The starting design is a 64-residue minibinder that lays its second and third helices against a largely hydrophobic, helical face of a (2Fe-2S)-binding protein from Actinomycetes.

Target sequence: MTTTAVDLTRRLEDTEALDQLVGAVRPLADALVADPDRRDLLQGAWLGHALHPVLTDLPIGFWASAVTLDLVGGRDARGAAQRLVGLGLLTWLPTAVTGWAQWAATEKREQRVGLVHAVVNAGAMVGFAASWSARRRGDHARGVARGLASVAVLGVGGYLGGHLVEMRKSASGG

Starting design: MEEILDFLEDILDDPDFQDVVRDMFRDVFGGDGDDPDPDDDDDVEAAFRAYLRFLRFLIAVLRQ

Backbone model:
Amino acid sequence: MTTTAVDLTRRLEDTEALDQLVGAVRPLADALVADPDRRDLLQGAWLGHALHPVLTDLPIGFWASAVTLDLVGGRDARGAAQRLVGLGLLTWLPTAVTGWAQWAATEKREQRVGLVHAVVNAGAMVGFAASWSARRRGDHARGVARGLASVAVLGVGGYLGGHLVEMRKSASGG
Amino acid sequence: MEEILDFLEDILDDPDFQDVVRDMFRDVFGGDGDDPDPDDDDDVEAAFRAYLRFLRFLIAVLRQ
Repeated sequence: MTTTAVDLTRRLEDTEALDQLVGAVRPLADALVADPDRRDLLQGAWLGHALHPVLTDLPIGFWASAVTLDLVGGRDARGAAQRLVGLGLLTWLPTAVTGWAQWAATEKREQRVGLVHAVVNAGAMVGFAASWSARRRGDHARGVARGLASVAVLGVGGYLGGHLVEMRKSASGG
Repeated sequence: MEEILDFLEDILDDPDFQDVVRDMFRDVFGGDGDDPDPDDDDDVEAAFRAYLRFLRFLIAVLRQ
């Protein structure tokens, strides 16, 4: 018995309509890794494994912690939650760059899923940026609401990211 | 695709955007208002400027 989420993700792998968008974005990703030294840096050759998954822990951890403080930390935790949202935003971009560098080295089925993953995570980033802005203005209620919505979007992105890791392990192992 | 890169560069050069990102660095890495450290302010500004340089470098790479 397969789950609905697995079925949906497998449909993304096979969705040829995404190939136009993949083709439109691919030149940018190829430019990012055109220099072999930059490619090796961004893909994590110096680490002995992929760099992008390591960096994803930063925005995910910071944003999850911010939402946790919103739910259980009360008024005294509002400043800390705001800082954690900002840390997620500032670490998001290096994380995204290494993700595109890794995406450039992947096969077409993985590129389809990776593209959706990137779009979903960019949407979450925009939502957390809007959350940070509201918190900075003193509008805590709106900041929390935007953060909660954004963490849900991040969860979808995280699921897709986990799927990409499994696809890469299968490709490597084969 | 040049239009997307031009838009991103316009955002990076926007003083209001730069002020927001600088404020984010100060919010995140700055001390409490009760205990300011002048060396922290210099370090925060340097980190912000390095972040901006990194973003501009990325746009330059993508234009290749």

Binder helix 2 covers the target's Gly86, Leu87 and Leu90, with polar links to Gln82, Arg83, Trp132 and Arg136. Helix 3 runs past target Leu93 and Val97 toward Leu28, Leu32 and Arg38. All structures and binding effects described here come from a prediction model, not from experiments. Each round mutates the baseline, the best binder so far.

Round 1 tries D23I+L58S. Binder Asp23 forms a salt bridge with target Arg136, and Leu58 rests on target Val97. The pair ranks worse and is dropped. The model cannot place this binder reliably, so the lost charge, the lost hydrophobic bulk or both could be responsible.

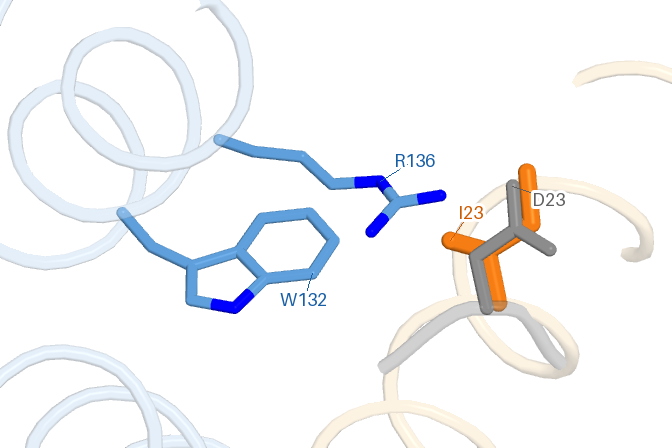
D23I near target Trp132 and Arg136, with the old side chain gray, the new one orange and target residues blue. In every panel, a dashed line is a polar contact in that particular model; the text goes by what most predictions agree on, which may be fewer bonds.

In round 2, M1R+L62N replaces two residues that lie against target Leu28. Predicted binding is weaker, and the baseline stands. No dependable pose emerges, though polar side chains plausibly make poor partners for that leucine.

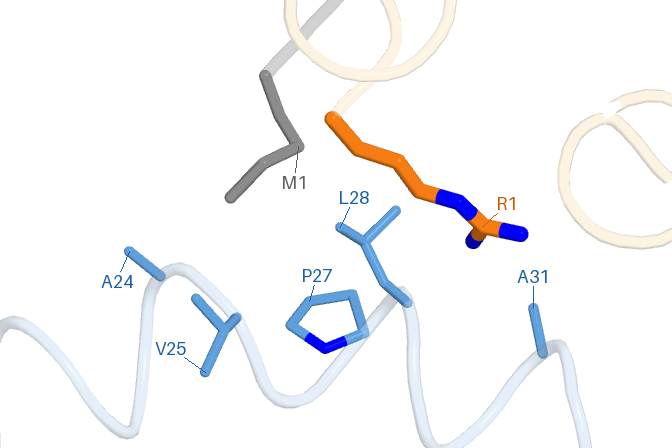
M1R beside target Ala24, Leu28 and Ala31.

Round 3 makes G30L, at a glycine with a backbone hydrogen bond to target Arg83. The mutation is predicted to be helpful and is kept. Leu30 only grazes that arginine, but binder Val28 gains a backbone bond to it and Phe54 meets target Pro94, while some helix 2 contacts lapse. The benefit may come from reseating the binder.

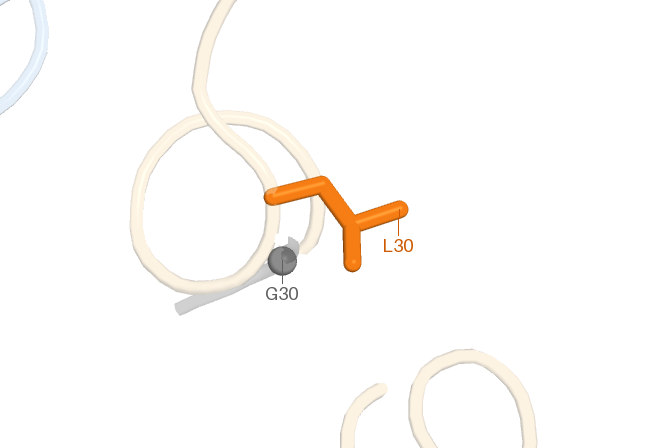
G30L, with no target residue close enough to draw.

Round 4 uses V61A to shorten a side chain touching target Leu32 and Arg38. It ranks worse, so valine stays. The pose becomes uncertain, suggesting that this baseline relies on the valine's packing.

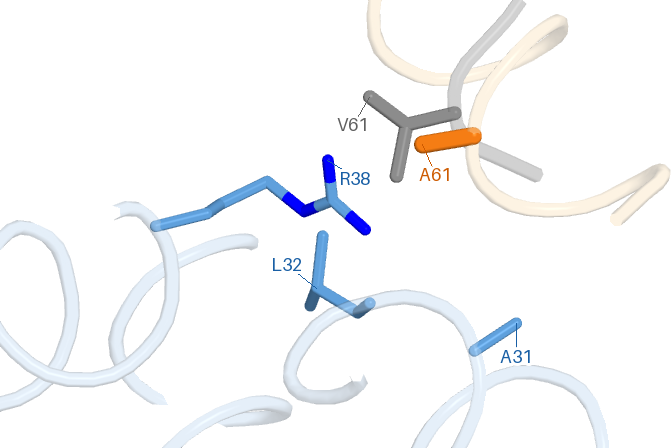
V61A with target Ala31, Leu32 and Arg38.

Round 5 brings M1S+L62M. Both original residues touch target Leu28, and Leu62 also reaches target Leu32. Predicted binding is stronger, and both mutations carry forward. Ser1 makes only light contact, Met62 holds target Leu28, and binder Asp27 regains a hydrogen bond to target Trp132. Flexible, nonpolar methionine may suit this patch, but its share cannot be separated from serine's.

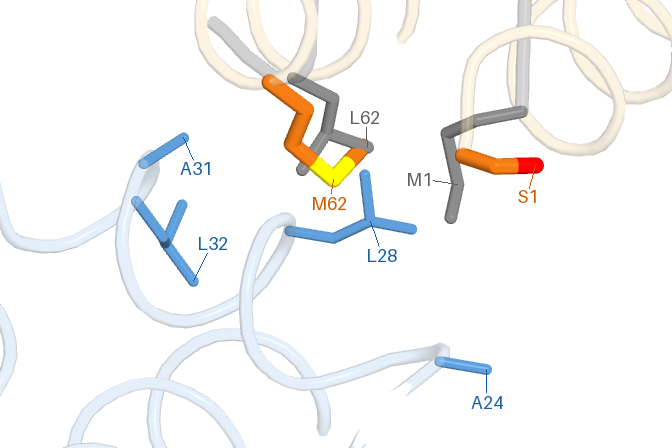
M1S+L62M near target Ala24, Leu28, Ala31 and Leu32.

Round 6 tests Y51S+M62Q. Binder Tyr51 hydrogen-bonds to the backbone of target Leu90 and leans on Leu90 and Leu93, while Met62 contacts target Leu28. The variant ranks far worse and is discarded. Ser51 has no lasting contact, whereas Gln62 still reaches its leucine. That points toward the missing tyrosine, although neither mutation is isolated.

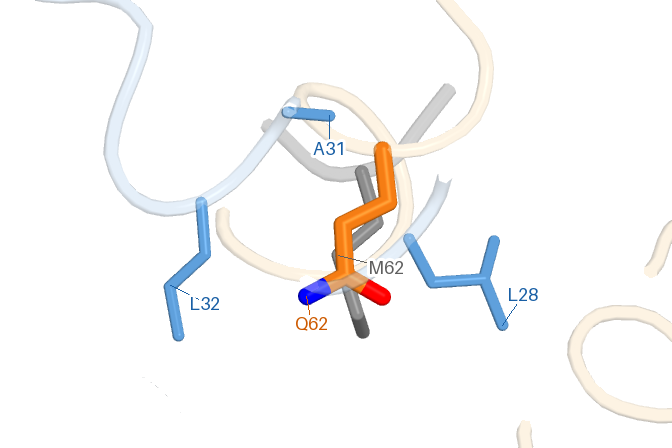
M62Q beside target Leu28, Ala31 and Leu32.

In round 7, M24I alters a residue spread across target Gly86, Leu89, Leu90 and Trp132. It ranks better and becomes the baseline. Ile24 keeps all these partners except Leu89. The contacts do not explain the gain, though a stiffer, branched side chain may cost less to order over the shallow surface at the glycine.

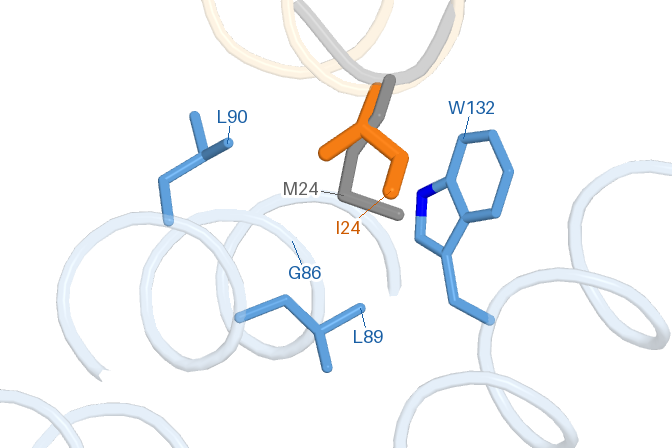
M24I among target Gly86, Leu89, Leu90 and Trp132.

Round 8 combines D23I+M62S. Binder Asp23 touches target Trp132 and pairs with Arg136, and Met62 sits on target Leu28. Predicted binding is much weaker, and neither is kept. Ile23 touches the same residues without a salt bridge, and Ser62 merely brushes target Ala31, Leu32 and Arg38. Binder Leu5 also leaves target Leu28, so both ends of the interface probably suffer.

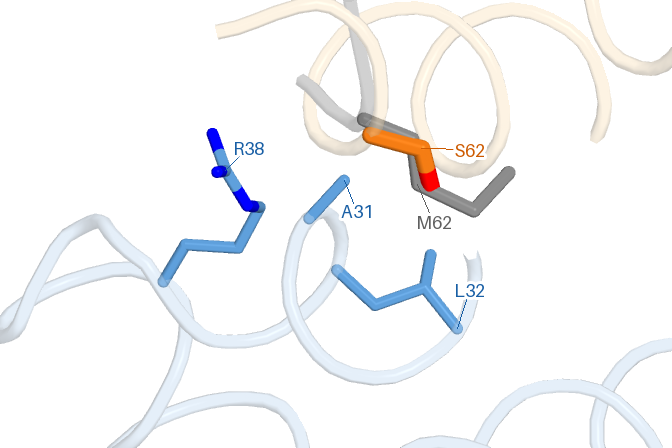
M62S near target Ala31, Leu32 and Arg38, with the old binder laid onto the new pose.

Round 9 introduces L5A+V28Y. Binder Leu5 contacts target Leu28, while binder Val28 fits against target Gly86 and Leu87 and makes a backbone bond to Arg83. The pair is predicted to be very harmful and is dropped. Without a trustworthy pose, crowding by tyrosine and lost leucine packing both remain possible causes.

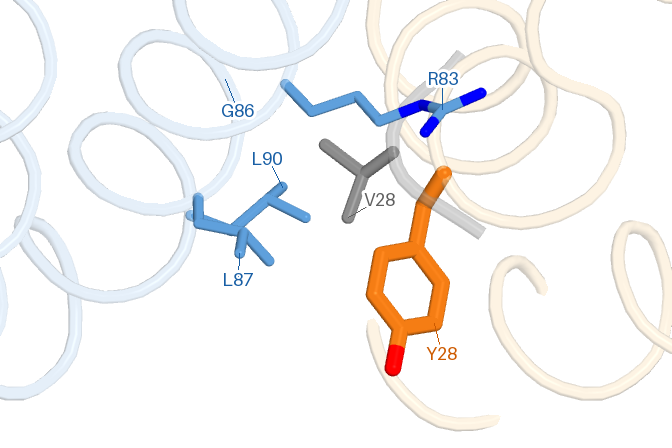
V28Y with target Arg83, Gly86, Leu87 and Leu90.

Round 10 makes L58Q, where the leucine lies on target Val97. It ranks far worse, and the baseline is unchanged. Gln58 hardly reaches the valine, so in this setting the amide appears to give up hydrophobic packing without finding a polar partner.

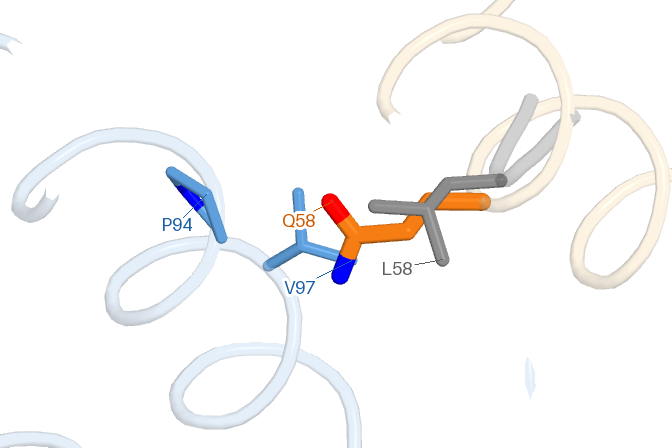
L58Q near target Pro94 and Val97, with the old binder laid onto the new pose.

In round 11, D42A removes a charge from helix 3 that has no regular target contact. The mutation is predicted to be harmless, ranking about the same, and is not adopted. Ala42 also stays clear of the target, which likely explains the indifference.

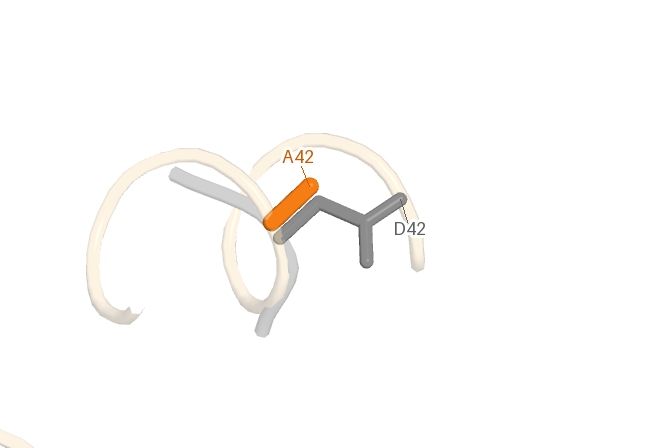
D42A, with no target residue within drawing distance.

Round 12 adds a hydroxyl, through F25Y, to a ring resting on target Leu90. Predicted binding is weaker, so phenylalanine remains. Tyr25 keeps the contact, but binder Tyr51 no longer packs against the same leucine. The hydroxyl may disturb how the two rings share it.

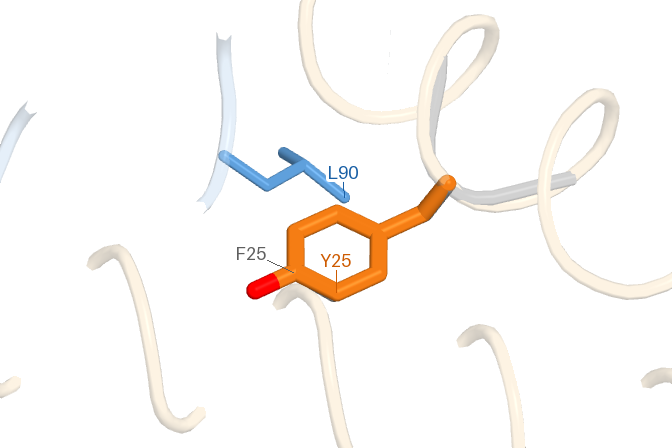
F25Y beside target Leu90.

Round 13 tries Y51W, replacing the tyrosine that bonds to the target's Leu90 backbone and covers Leu90 and Leu93. This ranks worse and is set aside. Trp51 retains only target Leu93. Together with the serine variant, this suggests that tyrosine's hydroxyl and shape matter more than bulk.

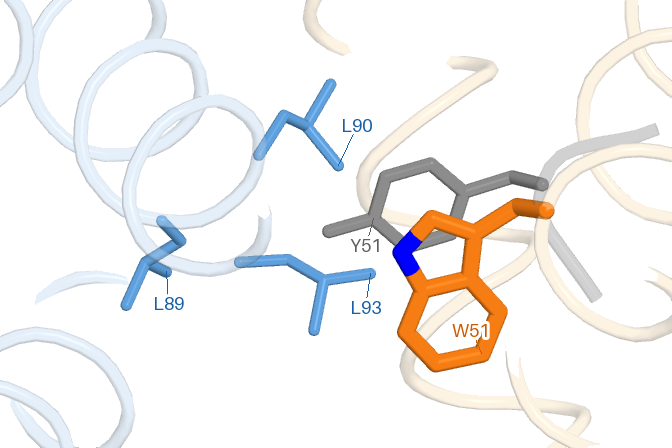
Y51W with target Leu89, Leu90 and Leu93.

Round 14 applies F29R+L30A. Both original residues skim target Arg83, and Phe29 also skims target Leu90. Predicted binding is far weaker, leaving the baseline in place. No reliable pose results, and such light contacts explain little. The new arginine might repel target Arg83, or the replaced residues might support the binder's own fold.

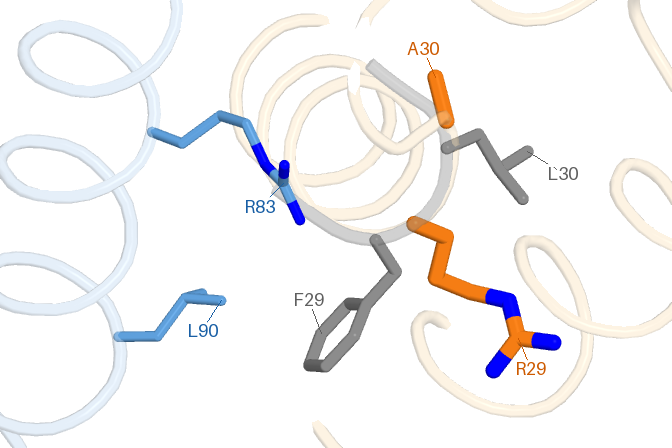
F29R+L30A near target Arg83 and Leu90.

Round 15 pairs F54W+V61A. Binder Phe54 has no persistent target contact at this stage, and Val61 touches target Arg38. The design ranks better, and both mutations are kept. Trp54 settles on target Pro94, Ala61 scarcely meets the arginine, and binder Leu58 and Met62 gain target Leu32 and Ala31, respectively. Since V61A alone ranks worse on an earlier baseline, the broader ring against proline is the likelier contributor.

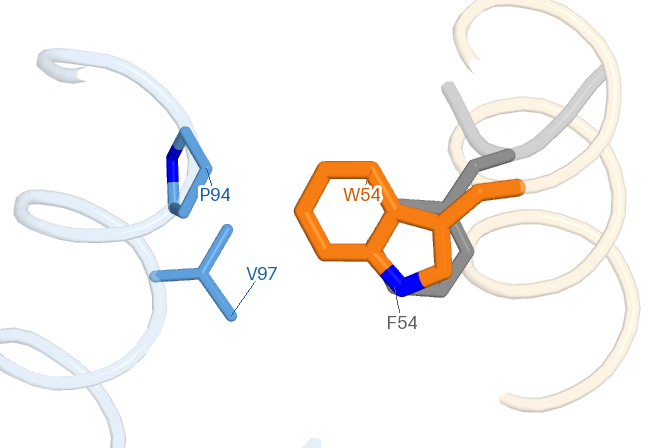
F54W beside target Pro94 and Val97.

In round 16, G31D+D32Y changes the loop after helix 2, where Gly31 lightly touches target Arg83 and Asp32 forms a salt bridge with target Arg136. The pair is predicted to be harmful and is not retained. Asp31 now pairs with target Arg83, while Tyr32 only grazes it. One salt bridge replaces another, so the contacts leave the decline unexplained.

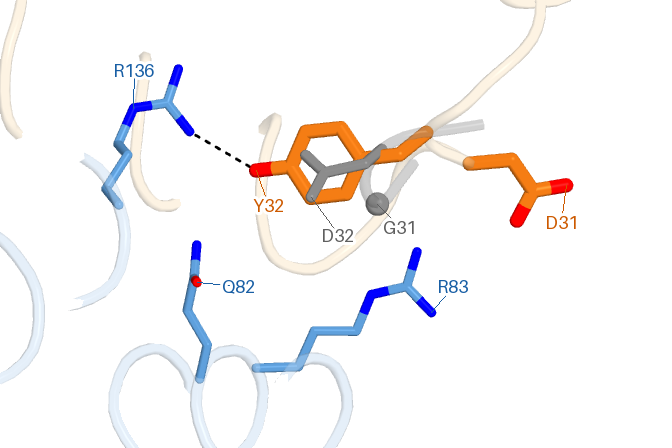
G31D+D32Y with target Gln82, Arg83 and Arg136.

Round 17 tests D41A+L58Q. Binder Asp41 has no stable partner on the target, and Leu58 touches target Leu32 and Val97. Predicted binding is stronger, and both mutations join the baseline. Ala41 remains off the interface, while Gln58 keeps target Val97 and hydrogen-bonds to Arg38. Binder Tyr51, Trp54 and Ala61 gain packing, although Asp32 loses its salt bridge. The contrast with round 10 suggests that F54W+V61A lets glutamine reach a polar partner, but D41A may also contribute.

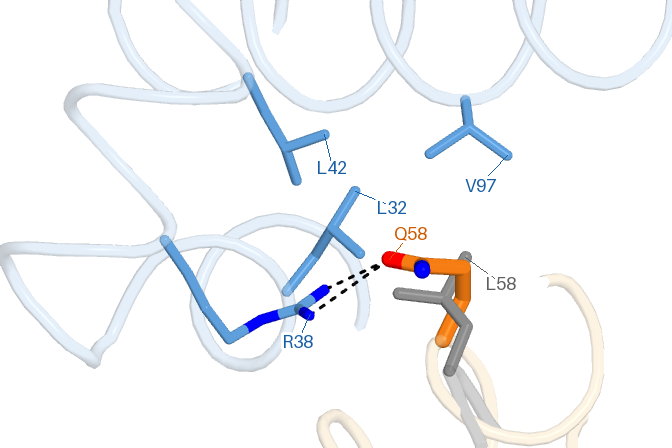
L58Q among target Leu32, Arg38, Leu42 and Val97.

The best design overall comes from round 17 and carries M1S+M24I+G30L+D41A+F54W+L58Q+V61A+L62M. It ranks far better than the start, with a confidently predicted interface.

Final design: SEEILDFLEDILDDPDFQDVVRDIFRDVFLGDGDDPDPDDADDVEAAFRAYLRWLRFQIAAMRQ

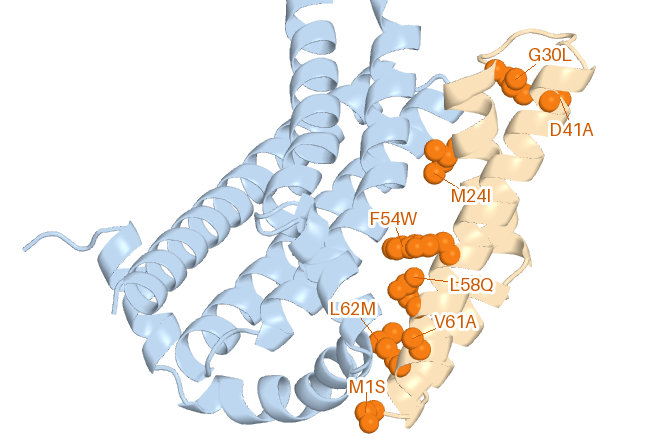
The final complex, with the target pale blue, the binder pale orange and side chains that differ from the start as orange spheres.

For this target, the predictions favor a hydrophobic center with polar partners at its edges. On binder helix 2, that means compact, branched Ile24 and Val28 over target Gly86, and Phe25 on target Leu90. Acidic residues at binder positions 23 and 27 complement target Arg136, with Asp27 also bonding to target Gln82 and Trp132. On helix 3, the favored side chains are Tyr51 for the target's Leu90 backbone, Trp54 over target Pro94 and Val97, and nonpolar Met62 against target Leu28, Ala31 and Leu32.

The predictions disfavor tyrosine at binder position 25 and tryptophan at 51. On the less certain evidence of paired mutations, they also disfavor removing the charge at 23, a bulky ring at 28, arginine at 29, serine at 51 and polar residues at 62. Binder Gln58 and Ala61 are favored only in designs that also carry Trp54, so these neighboring positions are best judged together.